Mutating a minibinder against adenylate kinase

The target was adenylate kinase from Candidatus Saccharibacteria.

Target sequence: MKLLFLGGPGTGKSTVGNRLANDLNWPWISSGAILRESKEQWVIERLKTAQLFDDEMVSELVFSRLSGIENAIIDGYPRTLRQAEIIVDRGLKIDYIVELVVPFEEIMRRLSLRGRSQDVPEIIEERQADYERSRNEIVAYLVGNGVKLLTVDGVGEVDEVYKRTVSIIRNEINNNLK

Starting binder sequence: GLEEIIRRLEEHDEFTASQLKEMMIELNAMLQEAKENGGSEEEIRRIERARDQVKDKYLDMYD

Here is the predicted structure of the unmutated complex.
Amino acid sequence: MKLLFLGGPGTGKSTVGNRLANDLNWPWISSGAILRESKEQWVIERLKTAQLFDDEMVSELVFSRLSGIENAIIDGYPRTLRQAEIIVDRGLKIDYIVELVVPFEEIMRRLSLRGRSQDVPEIIEERQADYERSRNEIVAYLVGNGVKLLTVDGVGEVDEVYKRTVSIIRNEINNNLK
Amino acid sequence: GLEEIIRRLEEHDEFTASQLKEMMIELNAMLQEAKENGGSEEEIRRIERARDQVKDKYLDMYD
Repeated sequence: MKLLFLGGPGTGKSTVGNRLANDLNWPWISSGAILRESKEQWVIERLKTAQLFDDEMVSELVFSRLSGIENAIIDGYPRTLRQAEIIVDRGLKIDYIVELVVPFEEIMRRLSLRGRSQDVPEIIEERQADYERSRNEIVAYLVGNGVKLLTVDGVGEVDEVYKRTVSIIRNEINNNLK
Repeated sequence: GLEEIIRRLEEHDEFTASQLKEMMIELNAMLQEAKENGGSEEEIRRIERARDQVKDKYLDMYD
């Protein structure tokens, strides 16, 4: 079983997804973690020069880590419609998208508490808008190809959101998730 | 300059991809100049630390 975690900036998506993977003893496959931990020279060089990783590069790194893995939590991938197309084209079976949903006002509150007094709200708004555009395309494409969407209310403390996430997944899947 | 980039990294948590790319380009140019013109090891390390901070912010975009 593979669960794909989605959520905009400030939703706590990676925290919840990583905790769930640890509790299930499933691999947590994160594009961000793969890039941070890579010892491949071509990855290191691109990071030093702030060159973007295109959809094929990111997909190759993620699929290499998914090789031979049955159960996983996938985080930070796909981030684009093209990456979602690659998932389907390569026959990767995603059982569920698990999306943490937080109202924009709560996102602004969370990011402002973490920010300096000189942070510009416009930057936060731009990042949220970018997520929503990509998310709409990704979800429409994957759901249209048979992936099921589970939405989780991401408002509240991390422990509350985590318990809610586990409950929704267990009820839908009727399995041994803990 | 280097001091301005360091100050911005200390005063702000949120940056656009364009801002991070601009900082990285500038830091790489400073690093190359310092290495070619006999900059001190301390100057080079300061530039490299700032570049590492920009890299970390850049990687957050892939989370």

All structures here were computed, so every effect on binding is a prediction rather than a measurement.

The first mutant carried p.Gln19Phe, in the binder's second helix, where the glutamine had only grazed target Ile123. Given this mutation, it was expected to bind about as well as the starting design. The phenylalanine found no lasting contact, and the starting design remained the template, the best design so far and the basis for the next mutant.

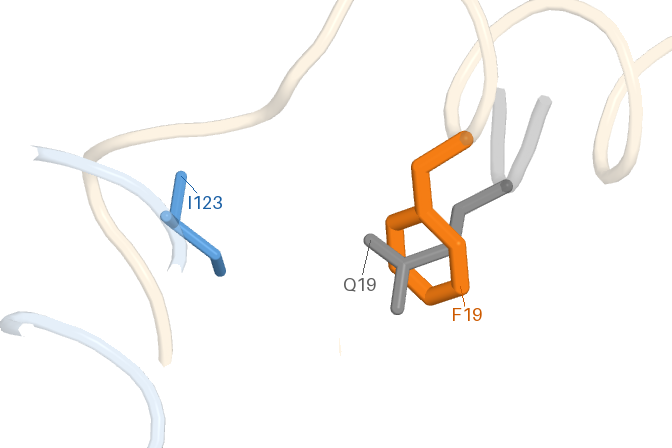
Position 19 in p.Gln19Phe, with the old side chain in gray, the new one in orange and target Ile123 in blue. Here and below, any dashes link polar atoms that lie close in one sampled model; some don't hold up in repeat predictions, and the text doesn't count them.

In the first helix, p.Glu10Tyr replaced a glutamate that brushed target Arg116. The computed best guess was that binding hardly changed. Tyr10 hydrogen-bonded to that arginine through its backbone, which requires no particular side chain. The template stayed as it was.

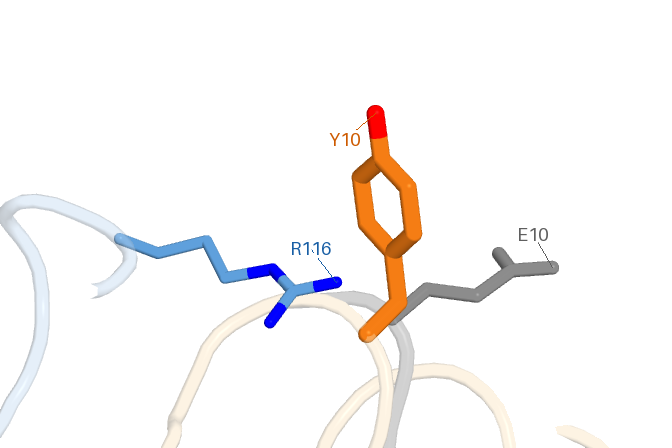
The p.Glu10Tyr mutation beside target Arg116.

In the third helix, p.Leu59Lys changed a leucine that rested against target Leu35, Arg36 and Leu47. It was predicted to be unfavorable for binding and was dropped. No reliable bound arrangement emerged, but a positive charge would plausibly sit poorly between two leucines and an arginine.

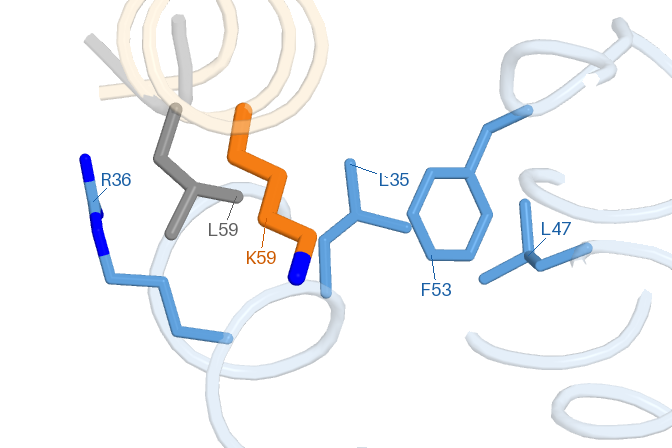
The p.Leu59Lys site with target Leu35, Arg36, Leu47 and Phe53.

Next came p.Glu14Met + p.Ser18Arg + p.Asp56Glu. In the binder's loop, Glu14 had touched target Asp119 and Ile124 and formed a salt bridge with Arg127. Binder Ser18 had no steady partner, and Asp56 only just reached target Arg36. With these mutations, the binder was predicted to bind more readily, and it became the template.

Met14 lay against target Leu111, Ile124 and Arg127, the longer Glu56 made a salt bridge with target Arg36, and Arg18 stayed free. The backbone of binder Phe15 also gained a hydrogen bond to target Arg127. Either nonpolar packing or better reach could have helped, but no mutation was tested alone.

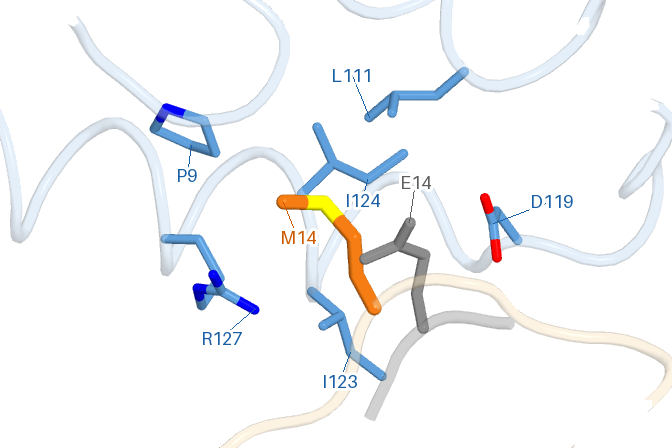
The p.Glu14Met site, with target residues including Leu111, Asp119, Ile124 and Arg127.

The mutation p.Tyr58Val replaced a third-helix ring that contacted target Leu47 and Ala50 through Phe53, and hydrogen-bonded to the backbone of Gln51 and Leu52. Once it was introduced, the design became a far tighter binder in the prediction and took over as template. Val58 itself touched only target Ala50, but binder His12, Glu56 and Tyr62 gained packing against target Asp119, Arg36 and Leu52, respectively. Perhaps the smaller side chain let the rest of the binder settle in.

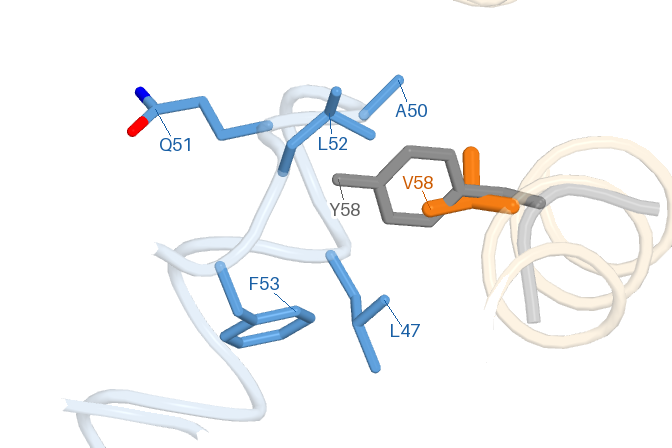
The p.Tyr58Val site with target Leu47, Ala50, Gln51, Leu52 and Phe53.

The next mutant combined p.Met14Phe + p.Arg49Ala + p.Met61Leu. Met14 had nestled among target Pro9, Leu111, Asp119, Ile124 and Arg127, Arg49 had no stable contact, and the Met61 backbone bonded to target Arg79. Given these mutations, it was expected to fall short of the template and was set aside. Leu61 kept its bond and Ala49 stayed free, but Phe14 no longer reached target Pro9 or Arg127, and binder Asp13 lost its salt bridge to target Arg114. A rigid ring may have fitted the loop less well, though its effect was not isolated.

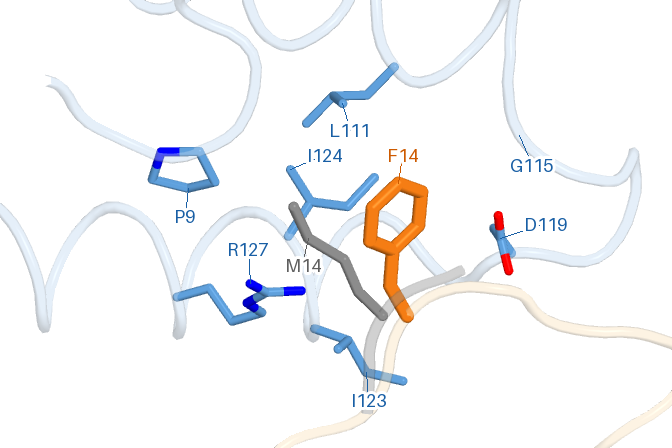
The p.Met14Phe site, with target residues including Pro9, Leu111, Ile124 and Arg127.

On its own, p.Met61Leu altered the third-helix residue whose backbone bonded to target Arg79. It was modeled as unfavorable for binding and was not kept. The bond survived, and binder Thr16 gained contact with target Glu126, but binder His12 and Glu56 lost packing on target Gln118 and Arg36. The branched side chain may have shifted the binder's seating.

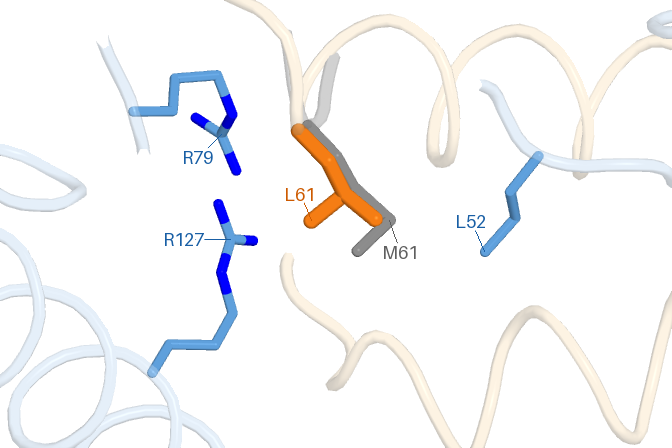
The p.Met61Leu site with target Leu52, Arg79 and Arg127.

At the binder's tail, p.Asp63Trp replaced an aspartate that paired with target Arg36 and bonded through its backbone to target Lys13 and Arg79. So modified, the binder was predicted to bind far less readily, and the template stood. The mutant could not be placed with confidence. Lost charge pairing and added bulk were both possible causes.

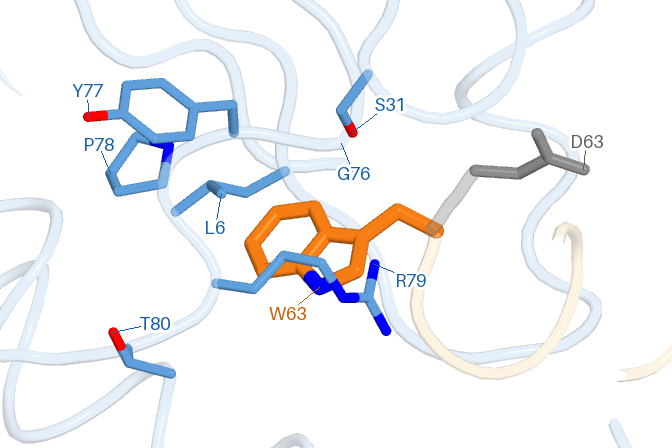
The p.Asp63Trp mutant overlaid on the template's pose, near target residues including Ser31, Gly76 and Arg79.

With p.Leu59Tyr, an aromatic ring replaced the leucine lying against target Leu35, Arg36 and Leu47. Once it was in, the design became a much weaker predicted binder and was discarded. Tyr59 kept those neighbors, but binder His12, Met24 and Glu56 lost packing on target Asp119, Lys48 and Arg36. Making room for the ring probably disturbed the wider fit.

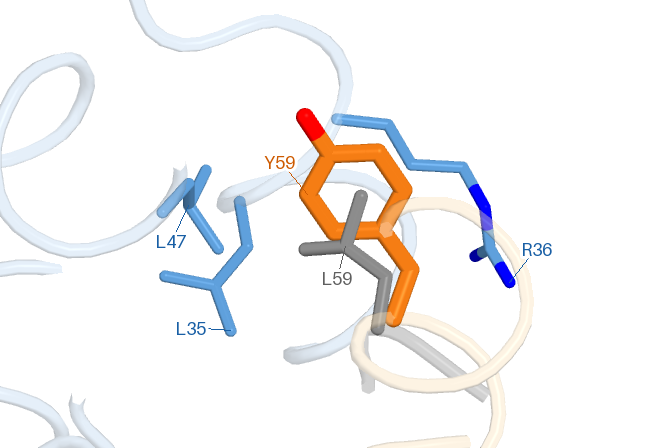
The p.Leu59Tyr site with target Leu35, Arg36 and Leu47.

The mutation p.Leu59Ala trimmed the same leucine to a methyl group. Given this change, the mutant was expected to bind far more weakly than the template, which was retained. Ala59 touched target Gly32 and Arg36 but reached neither Leu35 nor Leu47, and contacts elsewhere were reshuffled. Together, the substitutions suggested that this site needed a nonpolar side chain of about leucine's size.

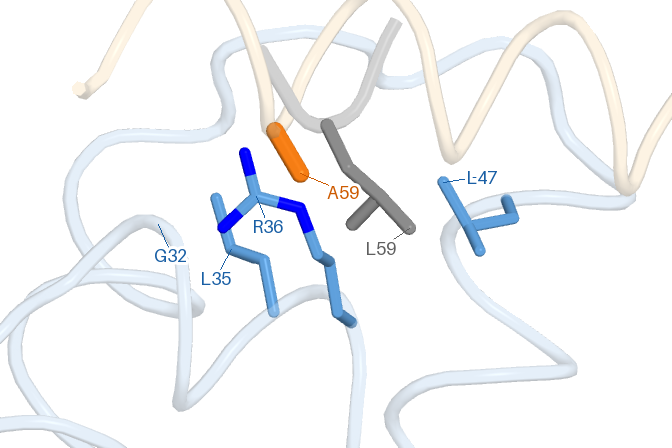
The p.Leu59Ala site with target Gly32, Leu35, Arg36 and Leu47.

Earlier in the third helix, p.Arg51Gln replaced an arginine that skimmed target Lys48. The computed guess was that it strengthened binding, and this mutant became the template. Gln51 had no steady contact, but binder Thr16 gained packing on target Ile123 and Glu126, as did binder Val58 on target Leu47, while the tail gave up some contacts. Removing a positive charge near the lysine may have eased repulsion.

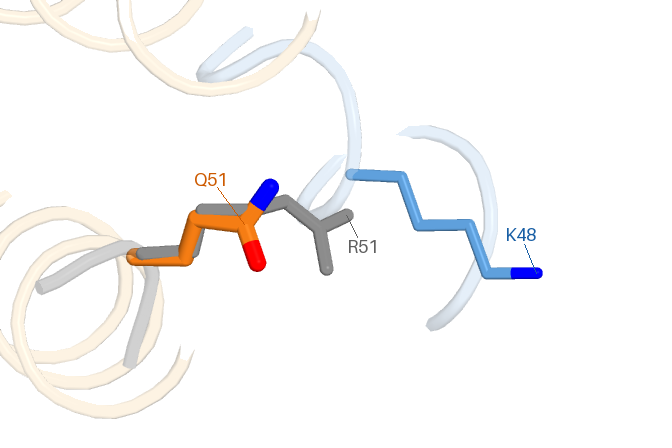
The p.Arg51Gln mutation beside target Lys48.

Then came p.Arg49Ala + p.Asp60Ser + p.Met61Leu. Arg49 had no regular partner, Asp60 formed a salt bridge with target Arg36, and Met61 bonded to target Arg79 and now leaned on Arg127. The combination was predicted to be roughly neutral and was not adopted. Ser60 scarcely reached its arginine, while Leu61 kept only the backbone bond. The contacts did not explain why p.Met61Leu was tolerated here after hurting alone, though both the template and the accompanying mutations differed.

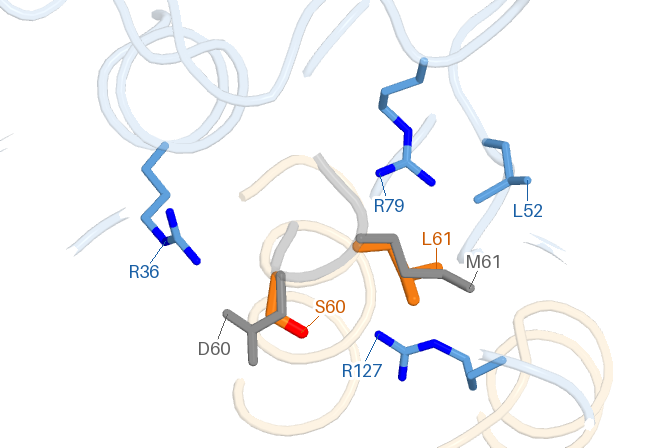
The p.Asp60Ser + p.Met61Leu sites with target Arg36, Leu52, Arg79 and Arg127.

In the second helix, p.Leu31Tyr changed a residue with no lasting hold on the target. Carrying it, the binder was predicted to bind much as before, so the template stayed. The tyrosine did not engage the target either, which likely explained the indifference.

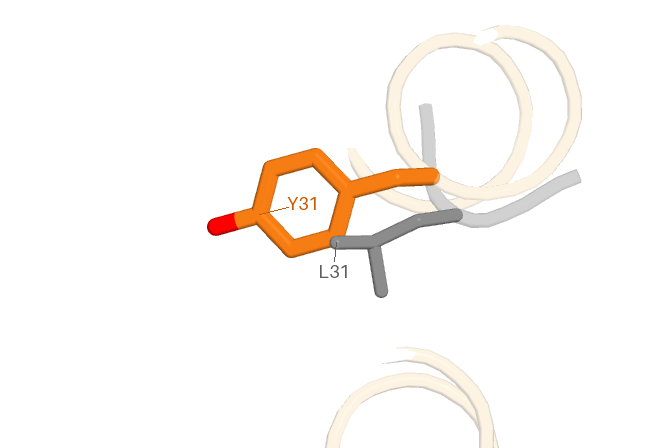
The p.Leu31Tyr site, with no target residue near enough to draw.

The mutation p.Lys57His replaced a third-helix lysine close to the like charge of target Arg116. Once it was introduced, the modeled binder was neither clearly tighter nor weaker, and it was not kept. His57 made no persistent contact, so any repulsion it relieved was probably small.

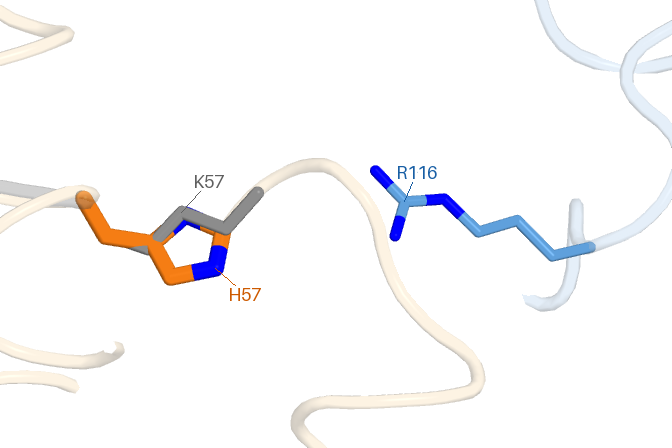
The p.Lys57His mutation beside target Arg116.

Next, p.Arg49Ala was tried alone, at a third-helix position without a steady target partner. Given this mutation, the design was expected to roughly equal the template, which stayed in place. Ala49 also stood clear of the target, suggesting that it had been a passenger in the earlier combinations.

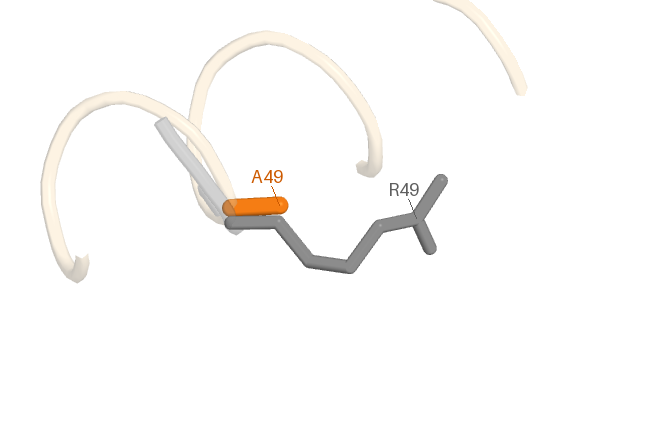
The p.Arg49Ala site, with no target residue within drawing range.

In the first helix, p.Arg8Glu reversed the charge of a residue that made no stable target contact. The best guess from the prediction was essentially unchanged binding, and the template held. Glu8 found no partner either, so charge here seemed to matter little.

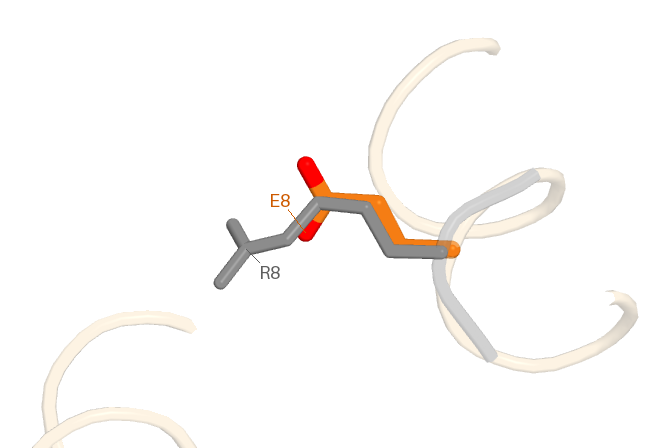
The p.Arg8Glu site, with no target residue close enough to show.

At the end of the third helix, p.Tyr62Ile replaced a ring set against target Leu35, Leu52, Phe53 and Arg79. Its hydroxyl had bonded to the target's Phe53 backbone, and its own backbone to target Ser31 and Gly32. The mutation was predicted to be strongly unfavorable and was dropped. Ile62 kept much of the packing but none of those hydrogen bonds, and binder Leu59 lost touch with target Phe53. New bonds from binder Asp63 to target Ser30 and Gly32 apparently could not compensate.

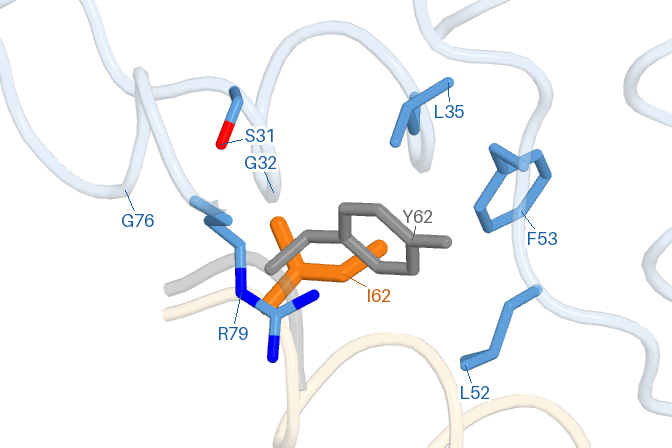
The p.Tyr62Ile site, with target residues including Ser31, Gly32, Leu35, Phe53 and Arg79.

Another mutant joined p.Glu10Tyr + p.Ala17Trp + p.Val58Tyr. Glu10 had grazed target Arg116, Ala17 had rested on target Leu52, and binder Val58 on target Leu47 and Ala50. With these rings added, the binder was predicted to bind far less readily and was not kept. No trustworthy pose emerged. Crowding at position 17 or 58 was plausible, the latter agreeing with the earlier gain from valine, but the effects could not be separated.

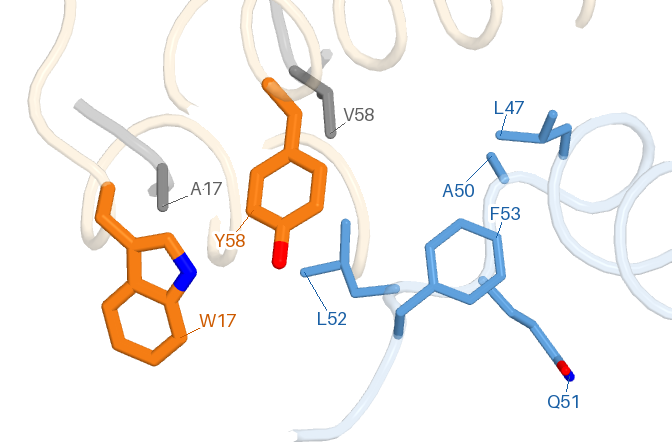
The p.Ala17Trp + p.Val58Tyr sites with target Leu47, Ala50, Gln51, Leu52 and Phe53.

The best design overall carried p.Glu14Met + p.Ser18Arg + p.Arg51Gln + p.Asp56Glu + p.Tyr58Val. It was predicted to bind far better than the start, with a confidently modeled interface.

Final binder sequence: GLEEIIRRLEEHDMFTARQLKEMMIELNAMLQEAKENGGSEEEIRRIERAQDQVKEKVLDMYD

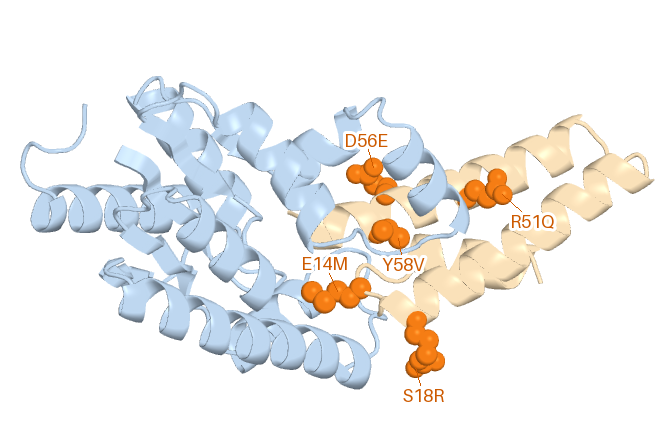
The final complex, with the target in pale blue, the binder in pale orange and the mutated side chains as orange spheres.

The predictions favored a binder anchored by the end of its third helix: Leu59 against target Leu35 and Leu47, Tyr62 supplying both a ring and a hydrogen bond at target Phe53, and a small, acidic Asp63 near target Arg36. They also favored compact valine at binder position 58 and uncharged glutamine at 51. Flexible, nonpolar Met14 by target Leu111 and Ile124, and Glu56 reaching target Arg36, were favored as part of a group, and methionine was the safer choice at 61. The mutations tried alone at binder positions 8, 10, 19, 31, 49 and 57 made little predicted difference. The predictions argued against a positive charge, a ring or a tiny side chain at 59, against losing the tyrosine at 62, and against bulky aromatics at 58, 63 and possibly 14 and 17.